The binder covers a loop rich in serines and aromatic residues, together with neighbouring helical surfaces that carry several acidic side chains. This patch belongs to a CdiI immunity protein domain-containing protein from Actinomycetes, and the binder is a nanobody.

Target sequence: MTADPRAELLAVFDDLRALLSQPDNDFSWSSWFGADDALAEVDEISAAIRAARTAADLPKFEIRSLFVPTGPVQEVSLSSGWGARFLTLADRCDAALEATS

Starting nanobody: QVQLQESGGGLVQAGGSLRLSCAASERTSSIQAVGWFRQAPGREREFLAQINYVLNRAYYAESVKDRTTISRDNAKNTVYLEMNNLNADDTGIYFCAAKLIPEGPGEPYPYYWGQGTQVTVSS

Numbering runs sequentially along each chain, without an antibody scheme. At the start, the nanobody's CDR3 lies along the target loop F27 to F33, while CDR2 and nearby framework residues meet the target's helical stretches D36 to E44 and F61 to S65. Nothing here is measured in a lab: the structures and the effect of every change are computed predictions. Each candidate is made from, and compared with, the incumbent, meaning the best design so far.

With A33V+K99N, predicted binding is weaker. In the incumbent, A33 only grazes target S31 and F33, whereas K99 hydrogen-bonds to the backbone of target F27, S30 and W32. The candidate cannot be placed reliably. Asparagine is probably too short to replace the lysine's bonds, though the valine may also contribute.

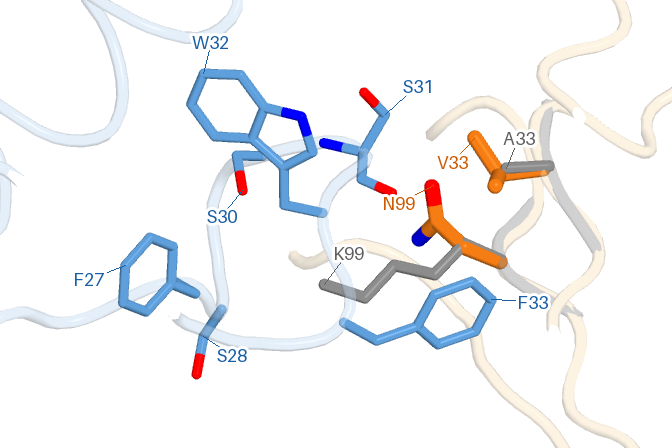
A33V+K99N laid onto the incumbent's pose near target F27, S30, W32 and F33, with old side chains gray, new ones orange and target residues blue. These views use one predicted model apiece and draw its polar contacts as dashes; some don't hold up in repeat predictions, and the text doesn't count them.

G106I+Y109R also weakens predicted binding. Binder G106 sits at the edge of target W29, and binder Y109 pairs backbone to backbone with target S28 while resting on target W29, S30 and S31. The new pose is uncertain. Isoleucine may restrict a turn that needs glycine's flexibility, but the two effects cannot be separated.

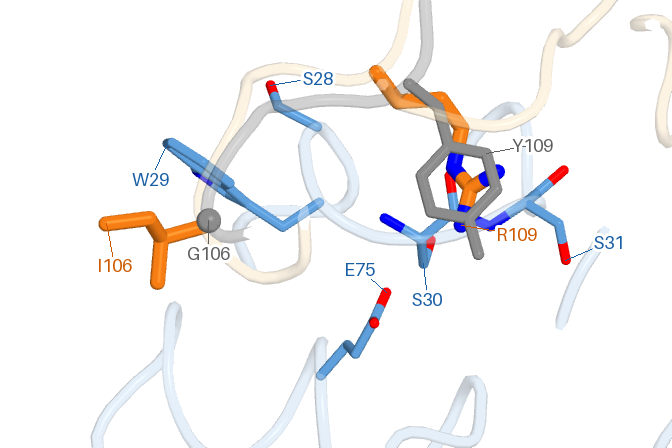
G106I+Y109R laid onto the incumbent's pose beside target S28, W29, S30 and S31.

For N52S, predicted binding is weaker, and no dependable pose emerges. This CDR2 asparagine makes only marginal contact with target E41, so its contacts do not explain the loss.

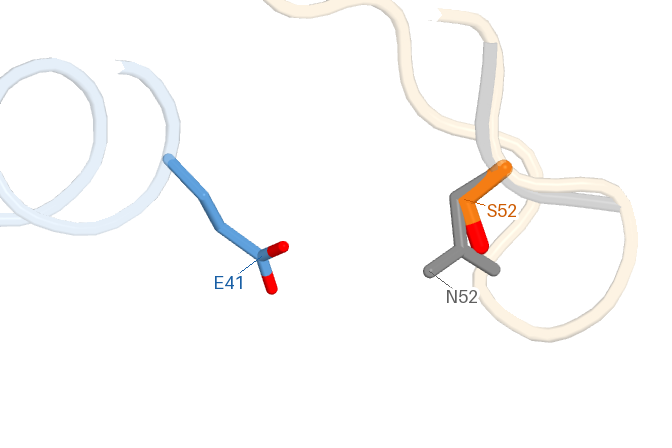
N52S laid onto the incumbent's pose next to target E41.

A33N gives stronger predicted binding and becomes the incumbent. Where alanine only brushed target S31 and F33, the CDR1 asparagine lies against both and hydrogen-bonds to the backbone of that serine. The added reach and polar group apparently outweigh the loss of a hydrogen bond between binder Q50 and target D37.

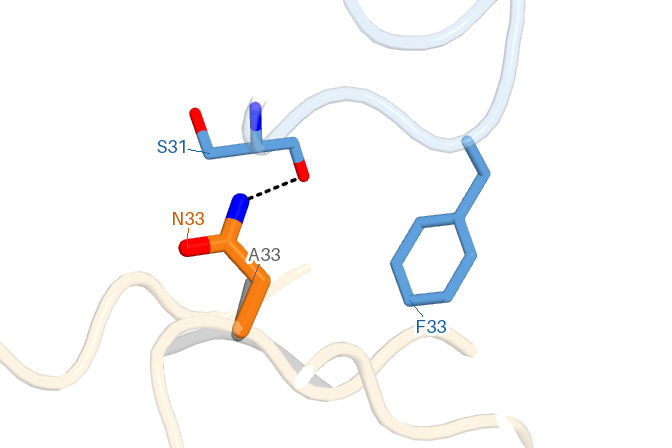
A33N with target S31 and F33.

Predicted binding for L55Y+E107L is weaker. In CDR2, tyrosine keeps leucine's contact with target F61 and adds target S65, while binder position 107 stays at the fringe of target W29. The contacts give no clear cause, and touching more of the target is evidently not enough.

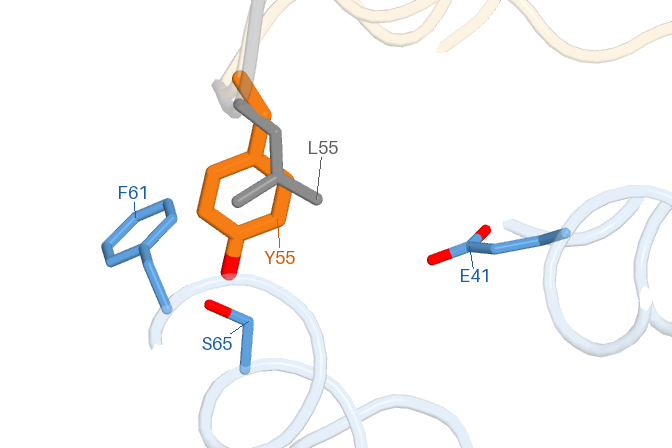
L55Y with target E41, F61 and S65.

L55V+A98T likewise leaves predicted binding weaker. Valine still meets target F61, and the CDR3 threonine, like the alanine before it, hardly reaches target F33. Both new side chains branch close to the backbone and may fit less comfortably, but the contacts single out neither.

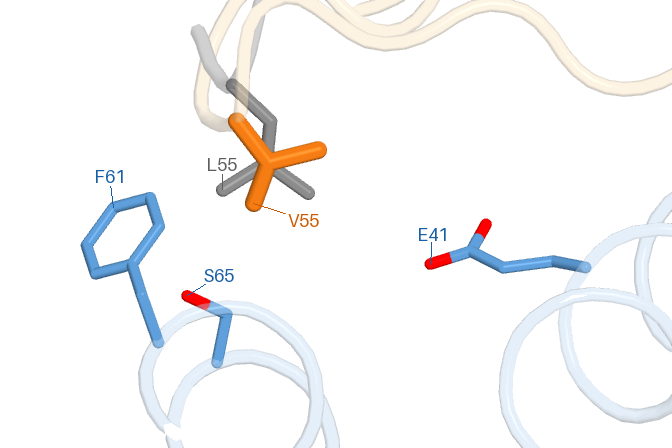
L55V with target E41, F61 and S65.

Y111I strengthens predicted binding and is carried forward. The CDR3 tyrosine has no consistent contact with the target, but isoleucine settles against target F33, joining binder N33, F37, A97 and K99. A compact aliphatic side chain seems to fit the pocket around this ring better.

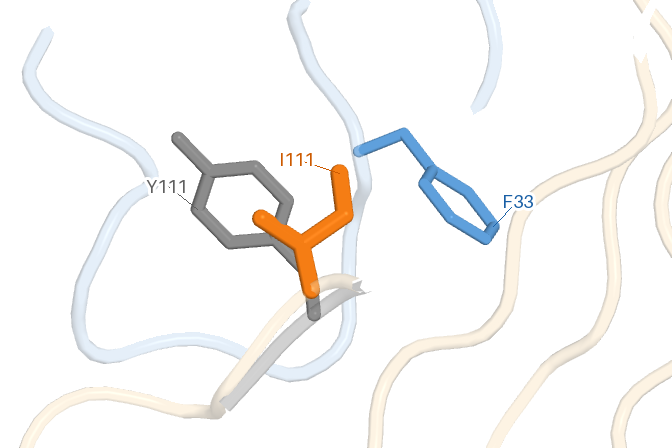
Y111I with target F33.

With R57K, predicted binding is about the same, so arginine stays. Both CDR2 side chains form a salt bridge with target E62, and lysine also packs against it. Either seems able to supply the positive charge for this pairing.

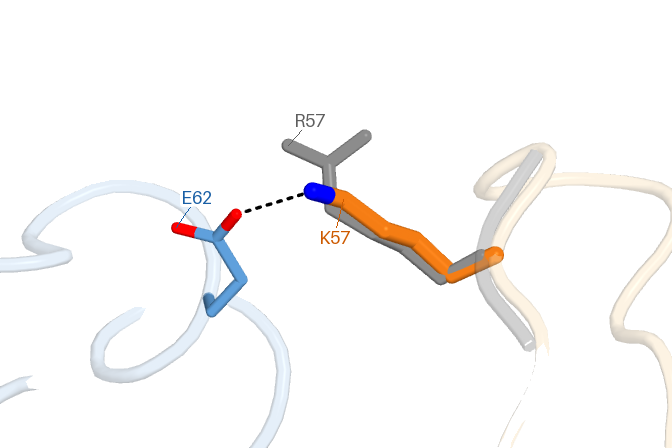
R57K with target E62.

G35A+Y109R makes predicted binding stronger, and both substitutions enter the incumbent. In CDR1, alanine's methyl group turns a glancing contact with target F33 into real packing. Arginine keeps the backbone bond to target S28 and the contacts with target W29 and S30, but gives up target S31. Binder Q50 also regains its bond to target D37. Neither substitution can take sole credit, although the result suggests that G106I, or the earlier background, was the difficulty in G106I+Y109R.

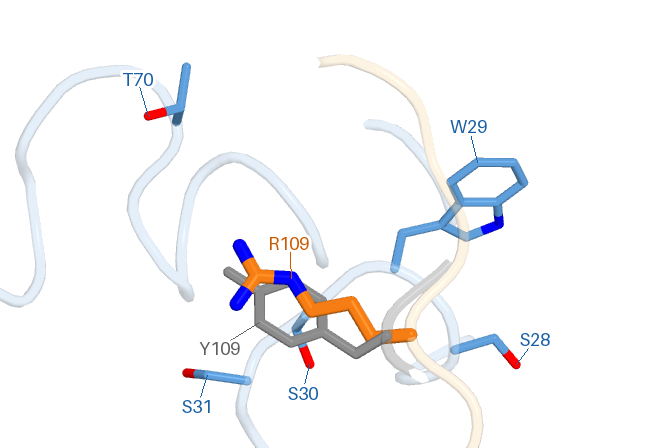
Y109R with target S28, W29, S30 and S31.

P108A leaves predicted binding essentially unchanged and is not kept. Alanine rests on target W29 as proline does, so the proline ring appears dispensable at this point in CDR3.

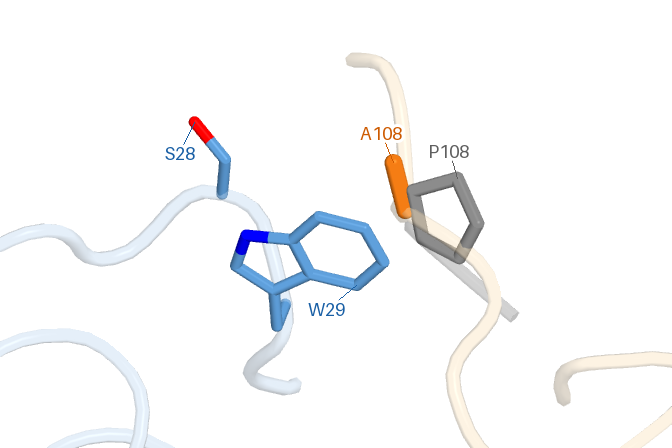
P108A with target S28 and W29.

R109K yields weaker predicted binding. Lysine preserves the backbone bond to target S28 and the packing on target W29 and S30, and both it and binder N33 gain contact with target S31. These contacts do not account for the decline, but positive charge alone seems insufficient here.

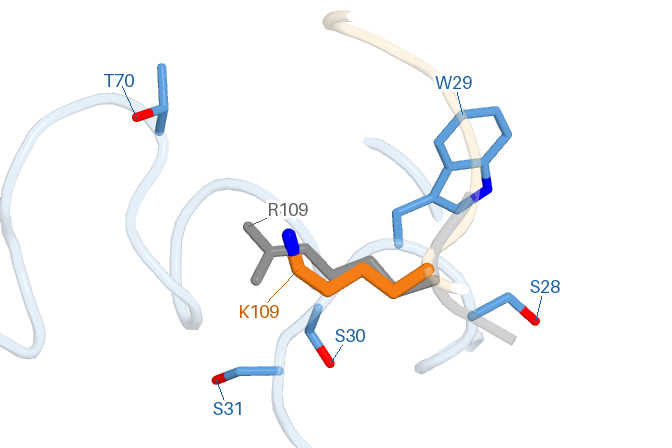
R109K with target S28, W29, S30 and S31.

For L55G+R109E, predicted binding is much weaker, with no trustworthy pose. Glycine removes the side chain that covered target F61 and S65, and glutamate reverses the charge beside target W29 and S30. Either lost packing or repulsion from this acidic target could be responsible.

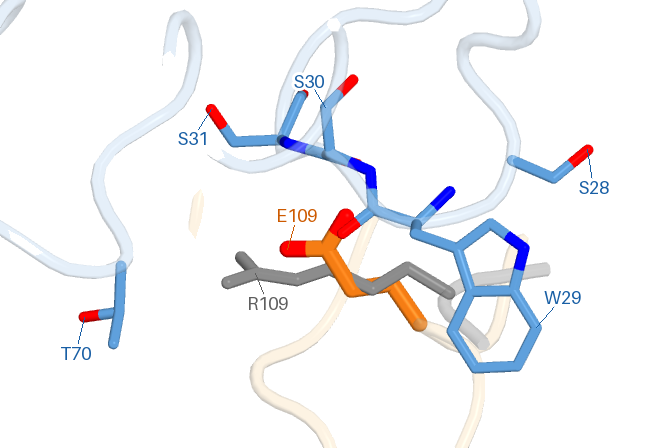
R109E laid onto the incumbent's pose beside target S28, W29, S30 and S31.

N33F+P108M sharply weakens predicted binding and leaves the pose unresolved. Phenylalanine cannot make asparagine's side-chain bond to the backbone of target S31 and may crowd target F33. Methionine puts a longer chain where proline met target W29, so excess bulk is plausible at either site.

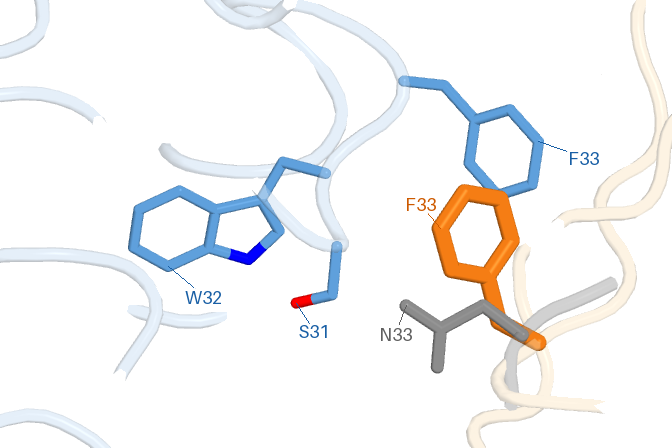
N33F laid onto the incumbent's pose near target S31, W32 and F33.

With A35V+L55H, predicted binding is far weaker. Valine still contacts target F33, but histidine only skims target E41, F61 and S65, where leucine packed against the latter two. Binder Q50 loses its bond to target D37 as well. A polar ring may suit that surface poorly, and valine may overfill alanine's space.

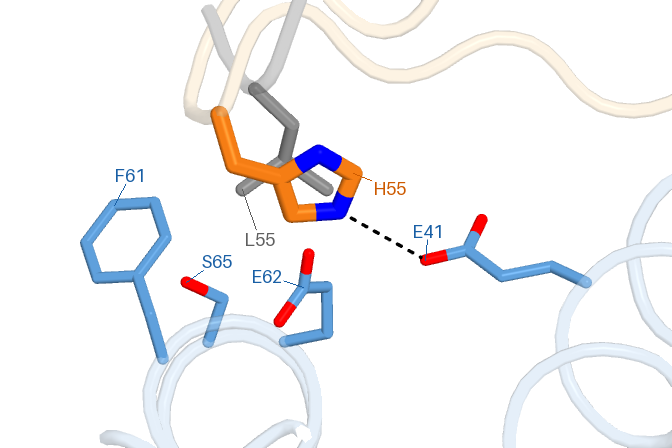
L55H with target E41, F61, E62 and S65.

A58S makes no appreciable difference to predicted binding, and the incumbent stands. Neither side chain at this CDR2 position holds a lasting contact with the target.

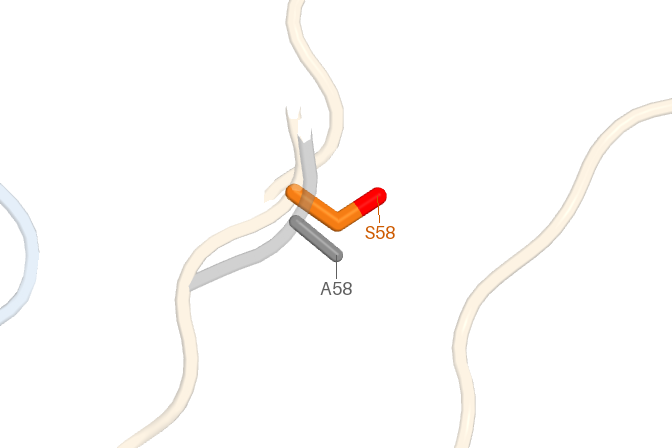
A58S, with no target residue close enough to be drawn.

Predicted binding with K99E is much weaker, and the candidate has no reliable placement. Lysine bonds to the backbone of target F27, S30 and W32 while lying along target S31, W32 and F33. Its ammonium group can donate hydrogen bonds to backbone carbonyls, whereas glutamate cannot and is probably repelled by them.

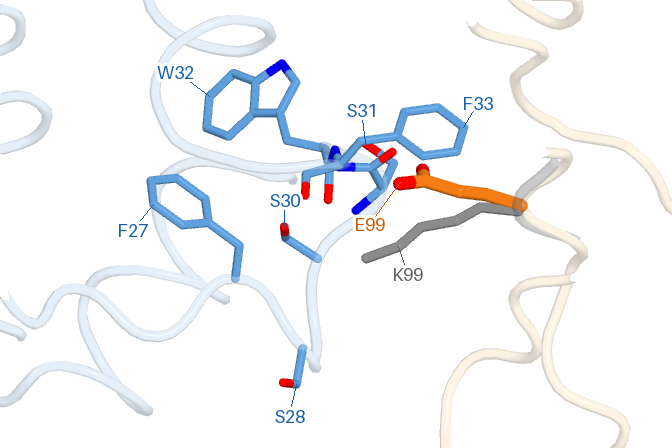
K99E laid onto the incumbent's pose among target F27, S30, S31, W32 and F33.

Q32G+L55P greatly weakens predicted binding too, and its pose is doubtful. In the incumbent, Q32 of CDR1 lightly touches target S31, and binder L55 covers target F61 and S65. Proline could cost that packing and distort CDR2, while glycine could loosen CDR1.

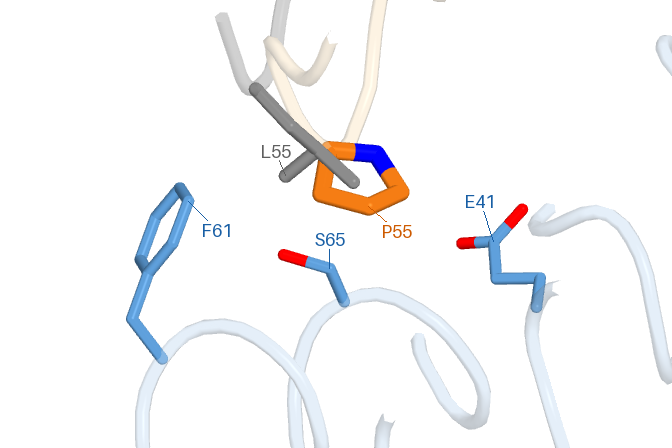
L55P with target E41, F61 and S65.

I111K results in far weaker predicted binding. Lysine still contacts target F33 and even adds hydrogen bonds to the backbone of target S30 and W32, while binder N33 loses its bond to target S31. Binder K99 already serves those same backbone sites in the incumbent, so a likely cost is burying another positive charge next to it.

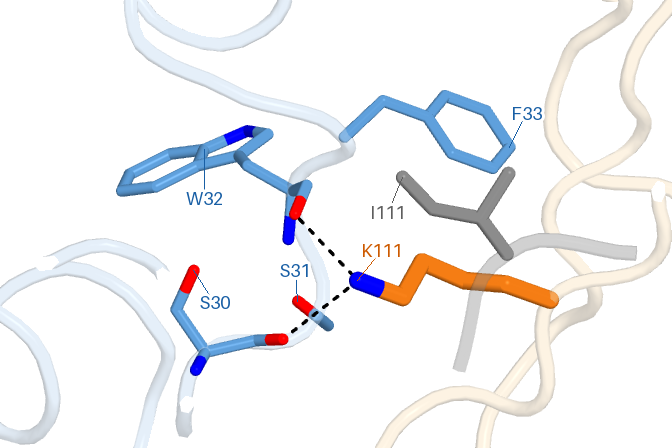
I111K, with the old binder laid onto the new pose, beside target S30, S31, W32 and F33.

With Y59H+P108A, predicted binding is stronger, and both substitutions are kept. The CDR2 tyrosine lay across target A40, E41 and E44. Histidine keeps the first two and hydrogen-bonds to both the side chain and the backbone of target D37, while binder A108 stays on target W29. Elsewhere, binder Q50 takes over from N33 in bonding to the target S31 backbone and gains contact with target F33. Binder N33 now packs against target S31, and binder K99 no longer does so against target S31 or W32. Since P108A alone was neutral on this incumbent, histidine is the likely source of the gain.

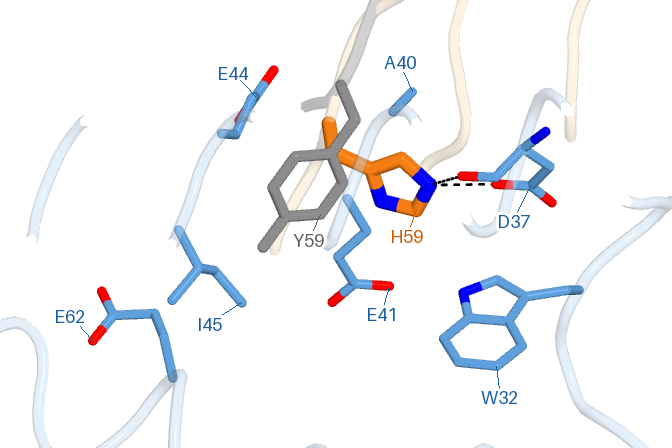
Y59H with target D37, A40, E41 and E44.

This candidate is the best design overall. It carries A33N+G35A+Y59H+P108A+R109 in place of the starting tyrosine, together with Y111I. Its predicted binding is far stronger than that of the starting nanobody, and its interface is modelled with confidence.

Final nanobody: QVQLQESGGGLVQAGGSLRLSCAASERTSSIQNVAWFRQAPGREREFLAQINYVLNRAHYAESVKDRTTISRDNAKNTVYLEMNNLNADDTGIYFCAAKLIPEGPGEARPIYWGQGTQVTVSS

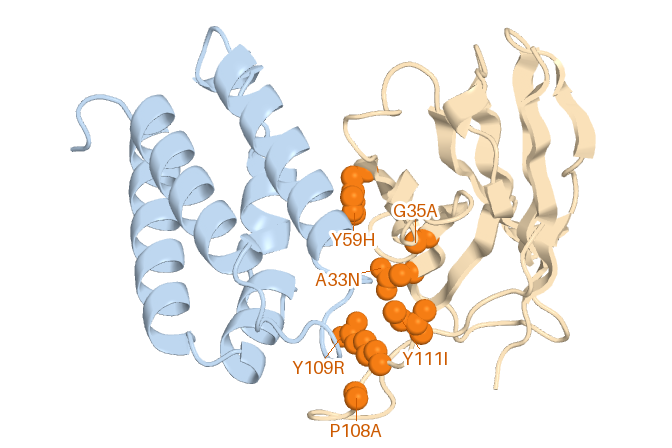
The whole final complex, with the target pale blue, the binder pale orange and the side chains that differ from the start as orange spheres.

The predictions favor a close-fitting, largely nonpolar pocket around target F33, built from binder A35, F37, A97 and I111, with N33 and Q50 as its polar members. The backbone of the target loop calls for hydrogen-bond partners, notably lysine at binder position 99 and the main chain at position 109, where arginine does better than lysine. Beside target W29, proline or alanine serves at binder position 108, and G106, whose backbone bonds to that tryptophan in the final model, seems worth keeping.

On the helices, the predictions favor binder H59 and Q50 bonding to target D37, binder F47 against target D36, D37 and A40, and either arginine or lysine at binder position 57 facing target E62. Leucine is the safest choice at binder position 55, against target F61, although every alternative came with a second substitution. Changes to avoid are glutamate at binder position 99, lysine at 111 and serine at 52. On the less certain evidence of paired substitutions, the predictions also disfavor an acid at binder position 109 and bulkier side chains at 33 or 35.